Minibinder design against a HicB family protein

The target was a HicB family protein from Gammaproteobacteria.

Target sequence: MQNTMTYKGYHGSVEISPEDNILFGQVLFISPLINYEAETAKGLEQAFQEAINAYLADCAQQDIQPEKPCKGSLNVRLGHDLHLAASIAAFQASTSTNEFIKRAVQKSVGL

Starting binder sequence: SNFYFRYDGINYSGLLPLMIELRLRFMRESEEVDEERFNRRLKELLREYYERNGIEGYSEERWEKFRRLARRFFRKYEDLLRELARAQ

Co-folded model of the target and the binder:
């Protein structure tokens, strides 16, 4: 996993430009182009957070709903056996298959 | 347009399509872009953008930061821009 920062639900990349002697990045997984840069790691974190706050303020001023990264749904083909097994496990845990899969992914990625 | 582009405390959303158009023109003129000439034109475009939009604080320092950002942007999207230039 590439190093990323997180703030208010947004993710930002951490990149290095030896040519420009700076650290920089871009807010990930949304269509708006939100870029930031700094000379230090702490400065980069601050620039990232300030960029997000500015984006949210711009959206509020324009009465526009801020775009969230990754819409939160996707299609996954589990195959019959895995789908059945997940359904049985979800039933035993008194939860939906969707929620069971969601929790399994959360555990795997450390959320 | 529905573009959003913010950098260094300034909203450049209205500038983005103009700077892309400028880059495409240069890419159509030559296989290898004359970066010095392109940057002179980009600087003029940025200065005009500040004036037209009433943005204060234009400076050589802000130009240099913007120039470096623009270089990283055009390098990142070079293949896409080449395709767009050919589609002219």
């Amino acid at each position: 996993m590439q190093n990323t920062m997180t703030y208010k639900g947004y993710h930002g990349s951490v990149e290095i430009s030896p040519e420009d002697n700076i650290l920089f990045g871009q807010v990930l997984f949304i269509s708006p182009l939100i870029n930031y840069e700094a000379e230090t790691a702490k400065g980069l974190e601050q620039a990232f957070q300030e960029a997000i706050n500015a984006y949210l303020a711009d959206c509020a001023q324009q009465d526009i709903q801020p775009e969230k990264p990754c819409k939160g749904s996707l299609n996954v083909r589990l195959g019959h056996d895995l789908h059945l097994a997940a359904s049985i496990a979800a039933f035993q845990a008194s939860t939906s298959t969707n929620e069971f899969i969601k929790r399994a992914v959360q555990k795997s990625v450390g959320l | 347009s529905n573009f959003y582009f913010r950098y260094d405390g300034i909203n450049y959303s209205g500038l983005l399509p103009l700077m892309i158009e400028l880059r495409l023109r240069f890419m159509r003129e030559s296989e290898e872009v004359d970066e010095e000439r392109f940057n002179r034109r980009l600087k003029e475009l940025l200065r005009e953008y500040y004036e037209r939009n009433g943005i204060e604080g234009y400076s050589e320092e802000r130009w240099e930061k913007f120039r470096r950002l623009a270089r990283r942007f055009f390098r990142k999207y070079e293949d896409l821009l080449r395709e767009l230039a050919r589609a002219q």

All structures and effects on binding described here were predicted by computation, and none was measured.

1. The first candidate made two swaps in the binder, Arg6Gln in strand 1 and Leu18Glu in helix 1. The starting design had no reliable placement from which to read their old contacts. The pair was favored by the calculation and became the reference. Gln6 formed backbone hydrogen bonds with target Leu33 and Asn35 and bonded to the backbone of target Ala51, while Glu18 made no lasting contact. Strand pairing probably anchored the binder, though neither swap was tested alone.

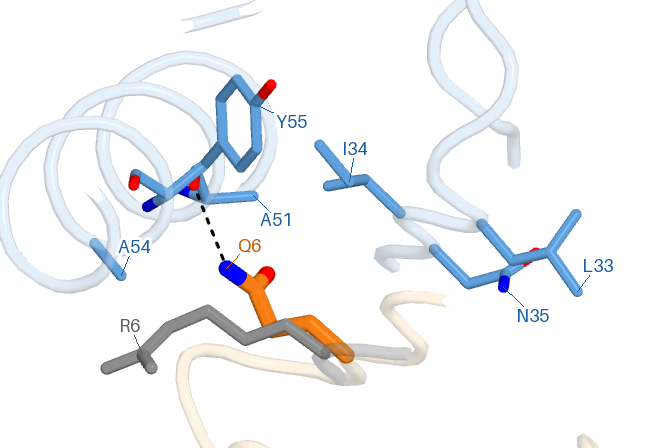
Arg6Gln near target Leu33, Asn35 and Ala51, with the old binder overlaid on the new pose, the old side chain gray, the new one orange and target residues blue. Throughout, dashed lines are the polar contacts of just the one model drawn; the discussion ignores those that don't recur across predictions.

2. Tyr7Phe altered a strand residue that touched target Asn35 and hydrogen-bonded to Glu37, and Leu16Pro a helix 1 residue that grazed target Leu33. The candidate was predicted to weaken binding greatly and could not be placed reliably. Phenylalanine lacks the bonding hydroxyl, but proline disrupting the helix may have mattered more.

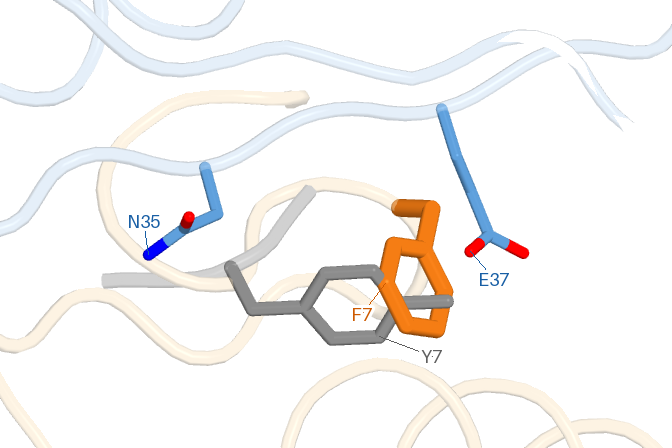
Tyr7Phe overlaid on the earlier pose, beside target Asn35 and Glu37.

3. Phe3Met changed a loop residue with no stable contact, while Tyr7Val removed the ring lying against target Asn35 and Glu37. This candidate strongly outperformed the reference in silico and replaced it. Met3 rested on target Leu33, Val7 only brushed target Asn35, and binder Gln6 gained packing against target Ile34 and a backbone hydrogen bond to Asn35. Added hydrophobic contact and valine's preference for strands may both have helped.

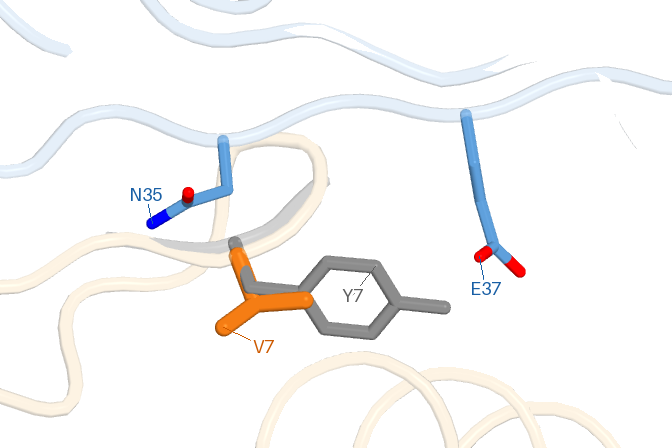
Tyr7Val beside target Asn35 and Glu37.

4. In helix 3, Arg71Ile and Arg75Phe replaced arginines that formed salt bridges to target Glu19 and, for Arg71, Asp20. The swaps were expected to reduce affinity. Neither new residue kept a steady contact, probably because hydrophobic side chains offered little to this acidic loop.

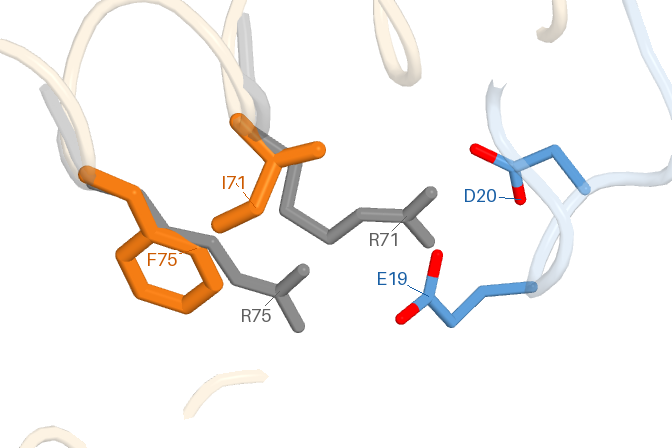
Arg71Ile and Arg75Phe opposite target Glu19 and Asp20.

5. Asp8Leu came with Arg72Trp. Binder Asp8, in a loop, touched target Tyr36 and bonded to the backbones of Asn35 and Glu37; binder Arg72 bridged target Asp20 and Glu37 and leaned on Phe24. The calculation disfavored the pair. Leu8 kept the backbone pairing, Trp72 covered target Ser17, Asp20, Ile22 and Phe24, and binder Phe73 reached target Leu33. The extra packing apparently could not repay the lost salt bridges and hydrogen bond.

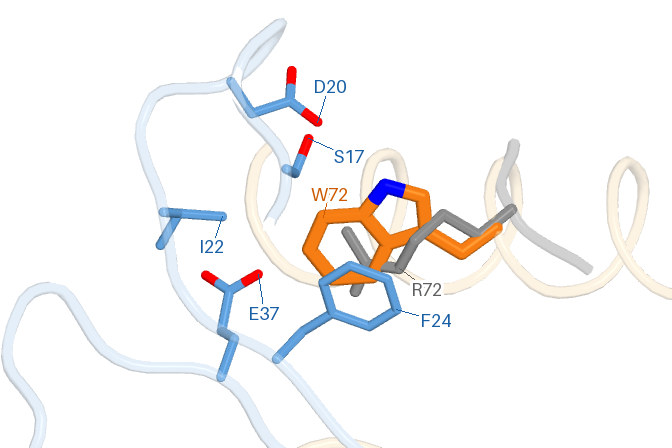
Arg72Trp among target Ser17, Asp20, Ile22, Phe24 and Glu37.

6. Arg71Gln and Arg72Glu changed arginines that together engaged target Glu19, Asp20 and Glu37. They were predicted to destabilize the complex severely, and no dependable pose emerged. Removing one positive charge and reversing another probably turned attraction into repulsion.

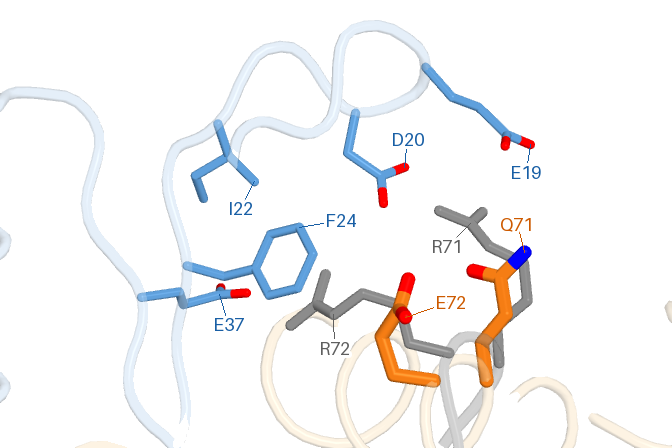
Arg71Gln and Arg72Glu overlaid on the earlier pose, near target Glu19, Asp20 and Glu37.

7. Gln6Met replaced the side chain bonded to target Ala51, and Lys65Glu a helix 3 residue lying against target Glu37. The candidate underperformed badly in silico. Met6 preserved the strand pairing and added contact with target Ala54 and Tyr55, but lost the Ala51 hydrogen bond. Glu65 put a negative charge beside target Glu37, a plausible further cost.

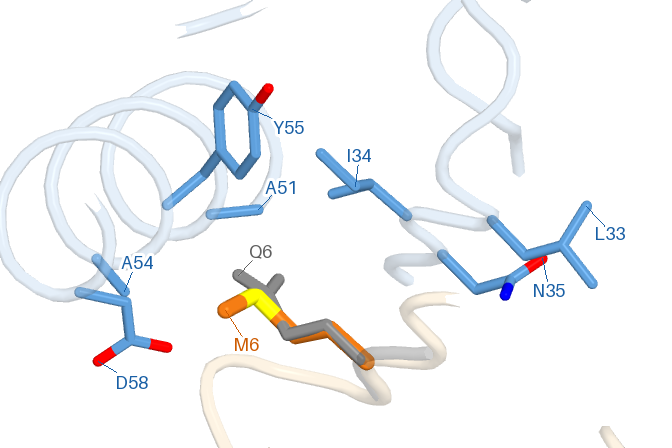
Gln6Met among target Ile34, Ala51, Ala54 and Tyr55.

8. Tyr4Arg was combined with Arg71Lys, at a position bridging target Glu19 and Asp20. Binder Tyr4, in a loop, nestled among target Pro32, Ile34, Tyr55 and Asp58, bonding to Asp58 and the Leu33 backbone. A large reduction in affinity was expected, and the binder had no reliable placement. Since lysine kept the charge at 71, losing the aromatic ring was the likelier cause.

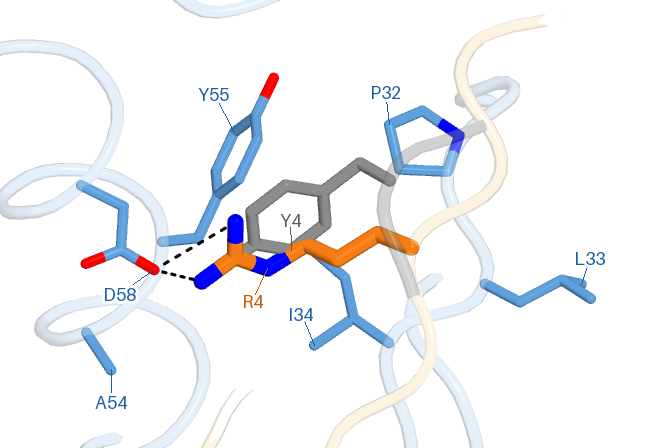
Tyr4Arg among target Pro32, Ile34, Tyr55 and Asp58.

9. Gln6Arg and Val7Phe altered strand 1, where Gln6 contacted target Ile34 and Ala51 and Val7 skimmed target Asn35. Binding was predicted to weaken. Arg6 formed a salt bridge with target Asp58, and Phe7 lay along target Asn35, Tyr36 and Glu37. However, binder Asp8 lost its bonds to the target backbone and binder Asn11 its bond to target Asp58, suggesting that the larger residues unsettled their neighbors.

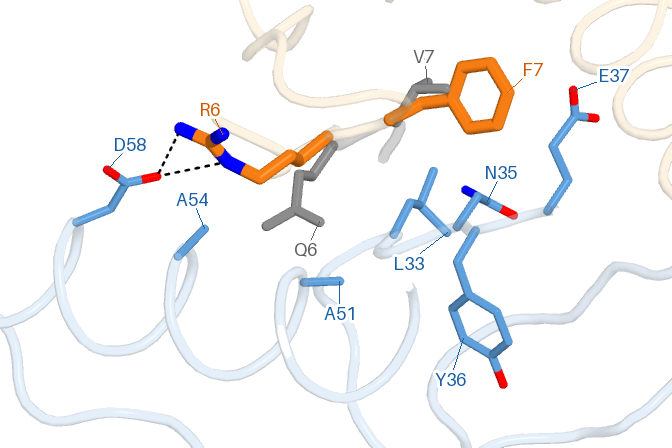
Gln6Arg and Val7Phe near target Asn35, Tyr36, Glu37 and Asp58.

10. Arg71Lys and Arg72Tyr revisited the arginines paired with target Glu19, Asp20 and Glu37. This combination was disfavored by the calculation. Lys71 maintained its salt bridges, whereas Tyr72 retained only contact with target Phe24, pointing to the missing charge at 72.

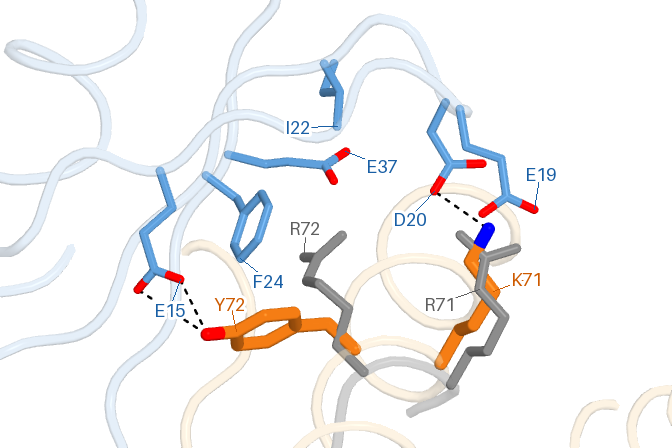
Arg71Lys and Arg72Tyr near target Glu19, Asp20, Phe24 and Glu37.

11. Gln6Met and Asp8Gly removed side chains bonded to the target backbone at Ala51 and Glu37, respectively. The candidate underperformed in silico. Met6 again spread over the target helix, while Gly8 kept only its backbone pairing with target Asn35. Lost hydrogen bonds or a more flexible loop could explain the result.

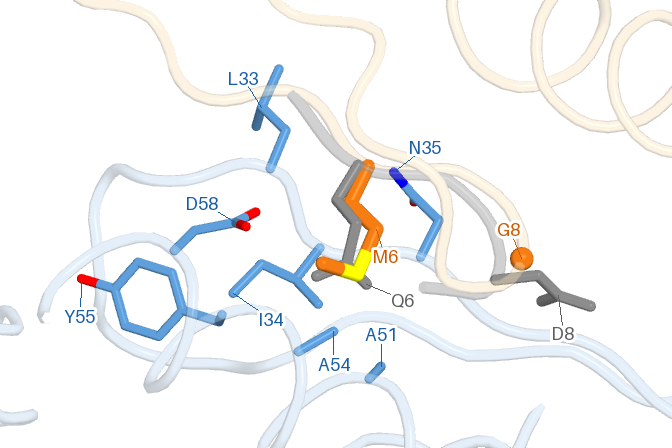
Gln6Met and Asp8Gly with target Ile34, Asn35, Ala51 and Tyr55.

12. Phe5Tyr changed a strand residue resting on target Leu33, and Arg68Leu a helix 3 residue that touched target Asp20 and formed a salt bridge with Glu37. The calculation strongly disfavored them and yielded no trustworthy pose. The lost charge was a plausible cause, as was a hydroxyl added at a hydrophobic contact.

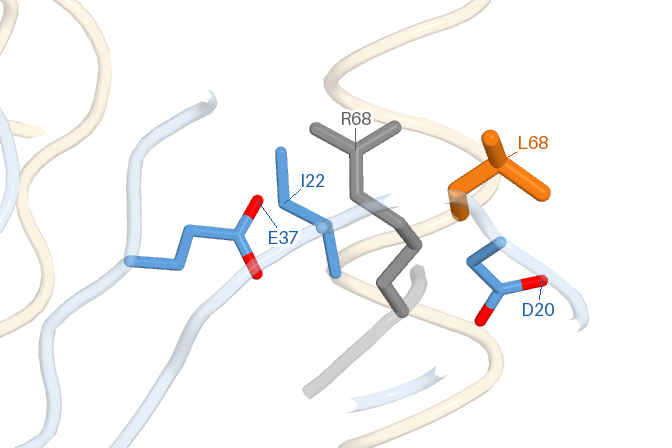
Arg68Leu near target Asp20, Ile22 and Glu37.

13. Asp8Tyr and Lys65Asn both replaced residues contacting target Glu37. The complex was predicted to be much less stable. Tyr8 touched Glu37 without bonding to its backbone and left target Tyr36, Asn65 scarcely reached Glu37, and binder Asn11 lost its bond to target Asp58. A frayed polar network was the likely reason.

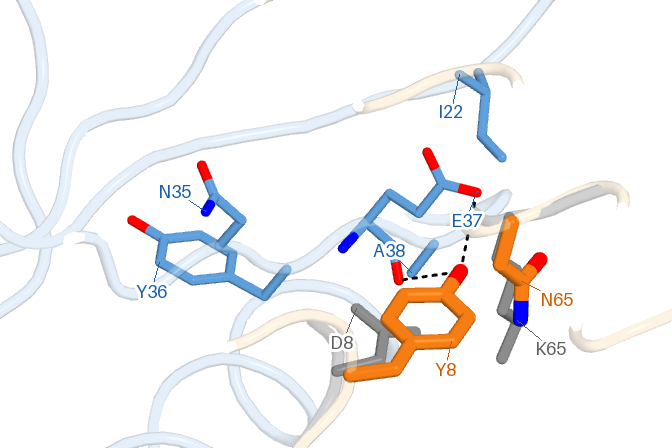
Asp8Tyr and Lys65Asn around target Asn35, Tyr36 and Glu37.

14. Leu46Tyr in helix 2 and Tyr77Asn in helix 3 changed residues with no persistent target contact. The pair was expected to enhance affinity and was carried forward as the reference. Neither new residue engaged the target, so the contacts did not explain the gain.

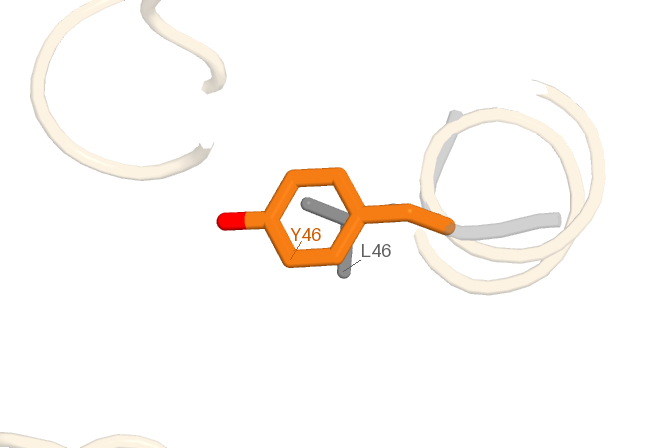
Leu46Tyr, with no target residue near enough to draw.

15. Phe5Val shrank the side chain on target Leu33, and Lys65Tyr replaced the one against target Glu37. Much weaker binding was predicted. Val5 still met Leu33, and Tyr65 contacted target Tyr36 and bonded to the Glu37 backbone. Yet binder Gln6, Asp8 and Lys76 lost hydrogen bonds to target Asn35, Glu37 and Gln26, respectively, suggesting a poorer overall fit.

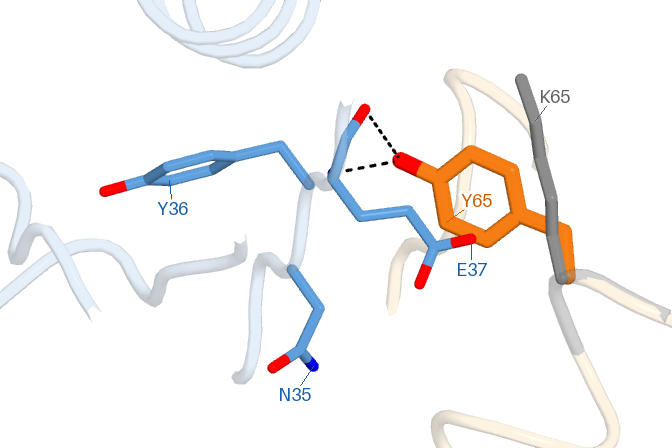
Lys65Tyr beside target Asn35, Tyr36 and Glu37.

16. Glu48Arg changed a helix 2 residue lacking stable target contact, and Arg71Lys a partner of target Glu19 and Asp20. Predicted affinity was essentially unchanged, and the reference stayed. Lys71 held the same salt bridges, although binder Arg72 lost its bridge to target Asp20. Either basic residue appeared adequate at 71.

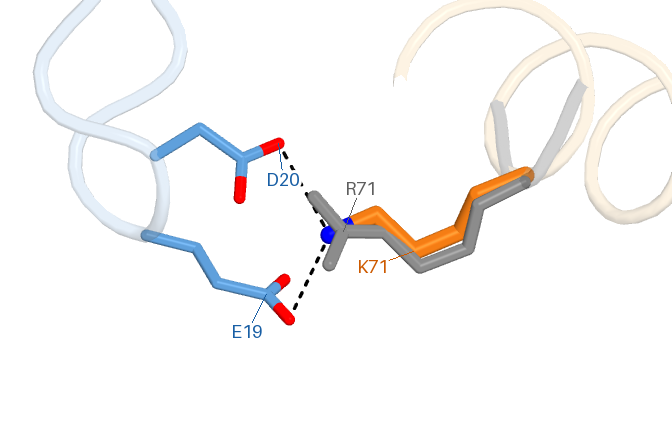
Arg71Lys opposite target Glu19 and Asp20.

17. In helix 3, Leu69Gln replaced a residue lying on target Asn35, and Phe73Tyr one that just reached target Leu33. The candidate was predicted to strengthen binding and became the reference. Gln69 kept the packing and added a hydrogen bond to Asn35, while Tyr73 settled against Leu33. An amide probably suited the polar asparagine better, though either swap could have supplied the gain.

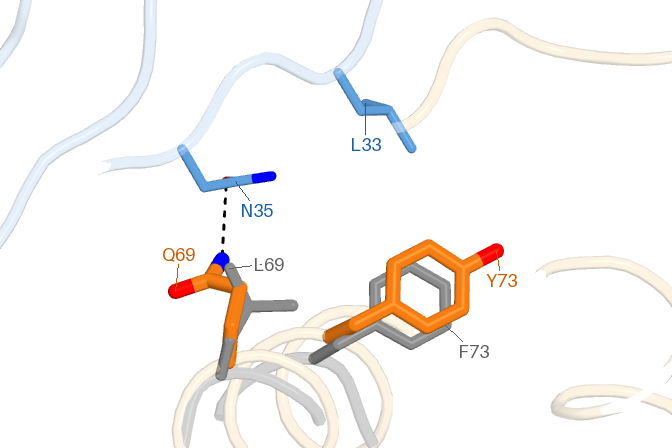
Leu69Gln and Phe73Tyr beside target Leu33 and Asn35.

18. Gln6Met and Arg68Gln replaced the residue bonded to target Ala51 and an arginine paired with target Glu37. The candidate underperformed by a wide margin in silico, with no reliable pose. Both polar interactions may have mattered: Met6 was never tested alone, and this swap at 68, like the earlier one, removed its charge.

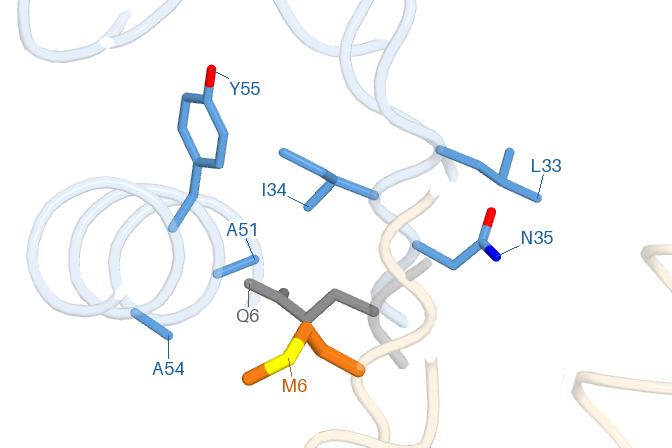
Gln6Met near target Leu33, Ile34, Asn35 and Ala51.

The best design was candidate 17, which far outperformed the start in silico and had a confidently predicted interface. It carried Phe3Met, Arg6Gln, Tyr7Val, Leu18Glu, Leu46Tyr, Leu69Gln, Phe73Tyr and Tyr77Asn.

Final binder sequence: SNMYFQVDGINYSGLLPEMIELRLRFMRESEEVDEERFNRRLKELYREYYERNGIEGYSEERWEKFRRQARRYFRKNEDLLRELARAQ

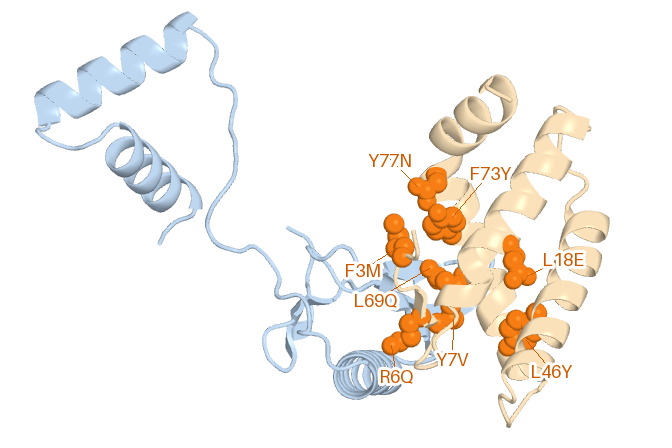
The final complex, with the target pale blue, the binder pale orange and side chains differing from the start as orange spheres.

The predictions favored a binder whose residues 4, 6 and 8 paired with the target backbone at Leu33 and Asn35. Preferred side chains were tyrosine at 4, between target Pro32, Ile34, Tyr55 and Asp58; glutamine at 6, bonding to target Ala51; a compact valine at 7; and aspartate at 8. Binder Met3, Phe5 and Tyr73 gave target Leu33 hydrophobic cover, while binder Asn11, Gln69 and Lys76 hydrogen-bonded to target Asp58, Asn35 and Gln26, respectively.

They also favored positive charge at binder positions 65, 68, 71, 72 and 75, facing target Glu19, Asp20 and Glu37, with lysine tolerated at 71. Disfavored candidates neutralized or reversed those charges, replaced Tyr4 or Phe5, put proline in helix 1, or traded hydrogen bonds at 6 and 8 for bulk. Because swaps came in pairs, these preferences for individual positions remained inferences.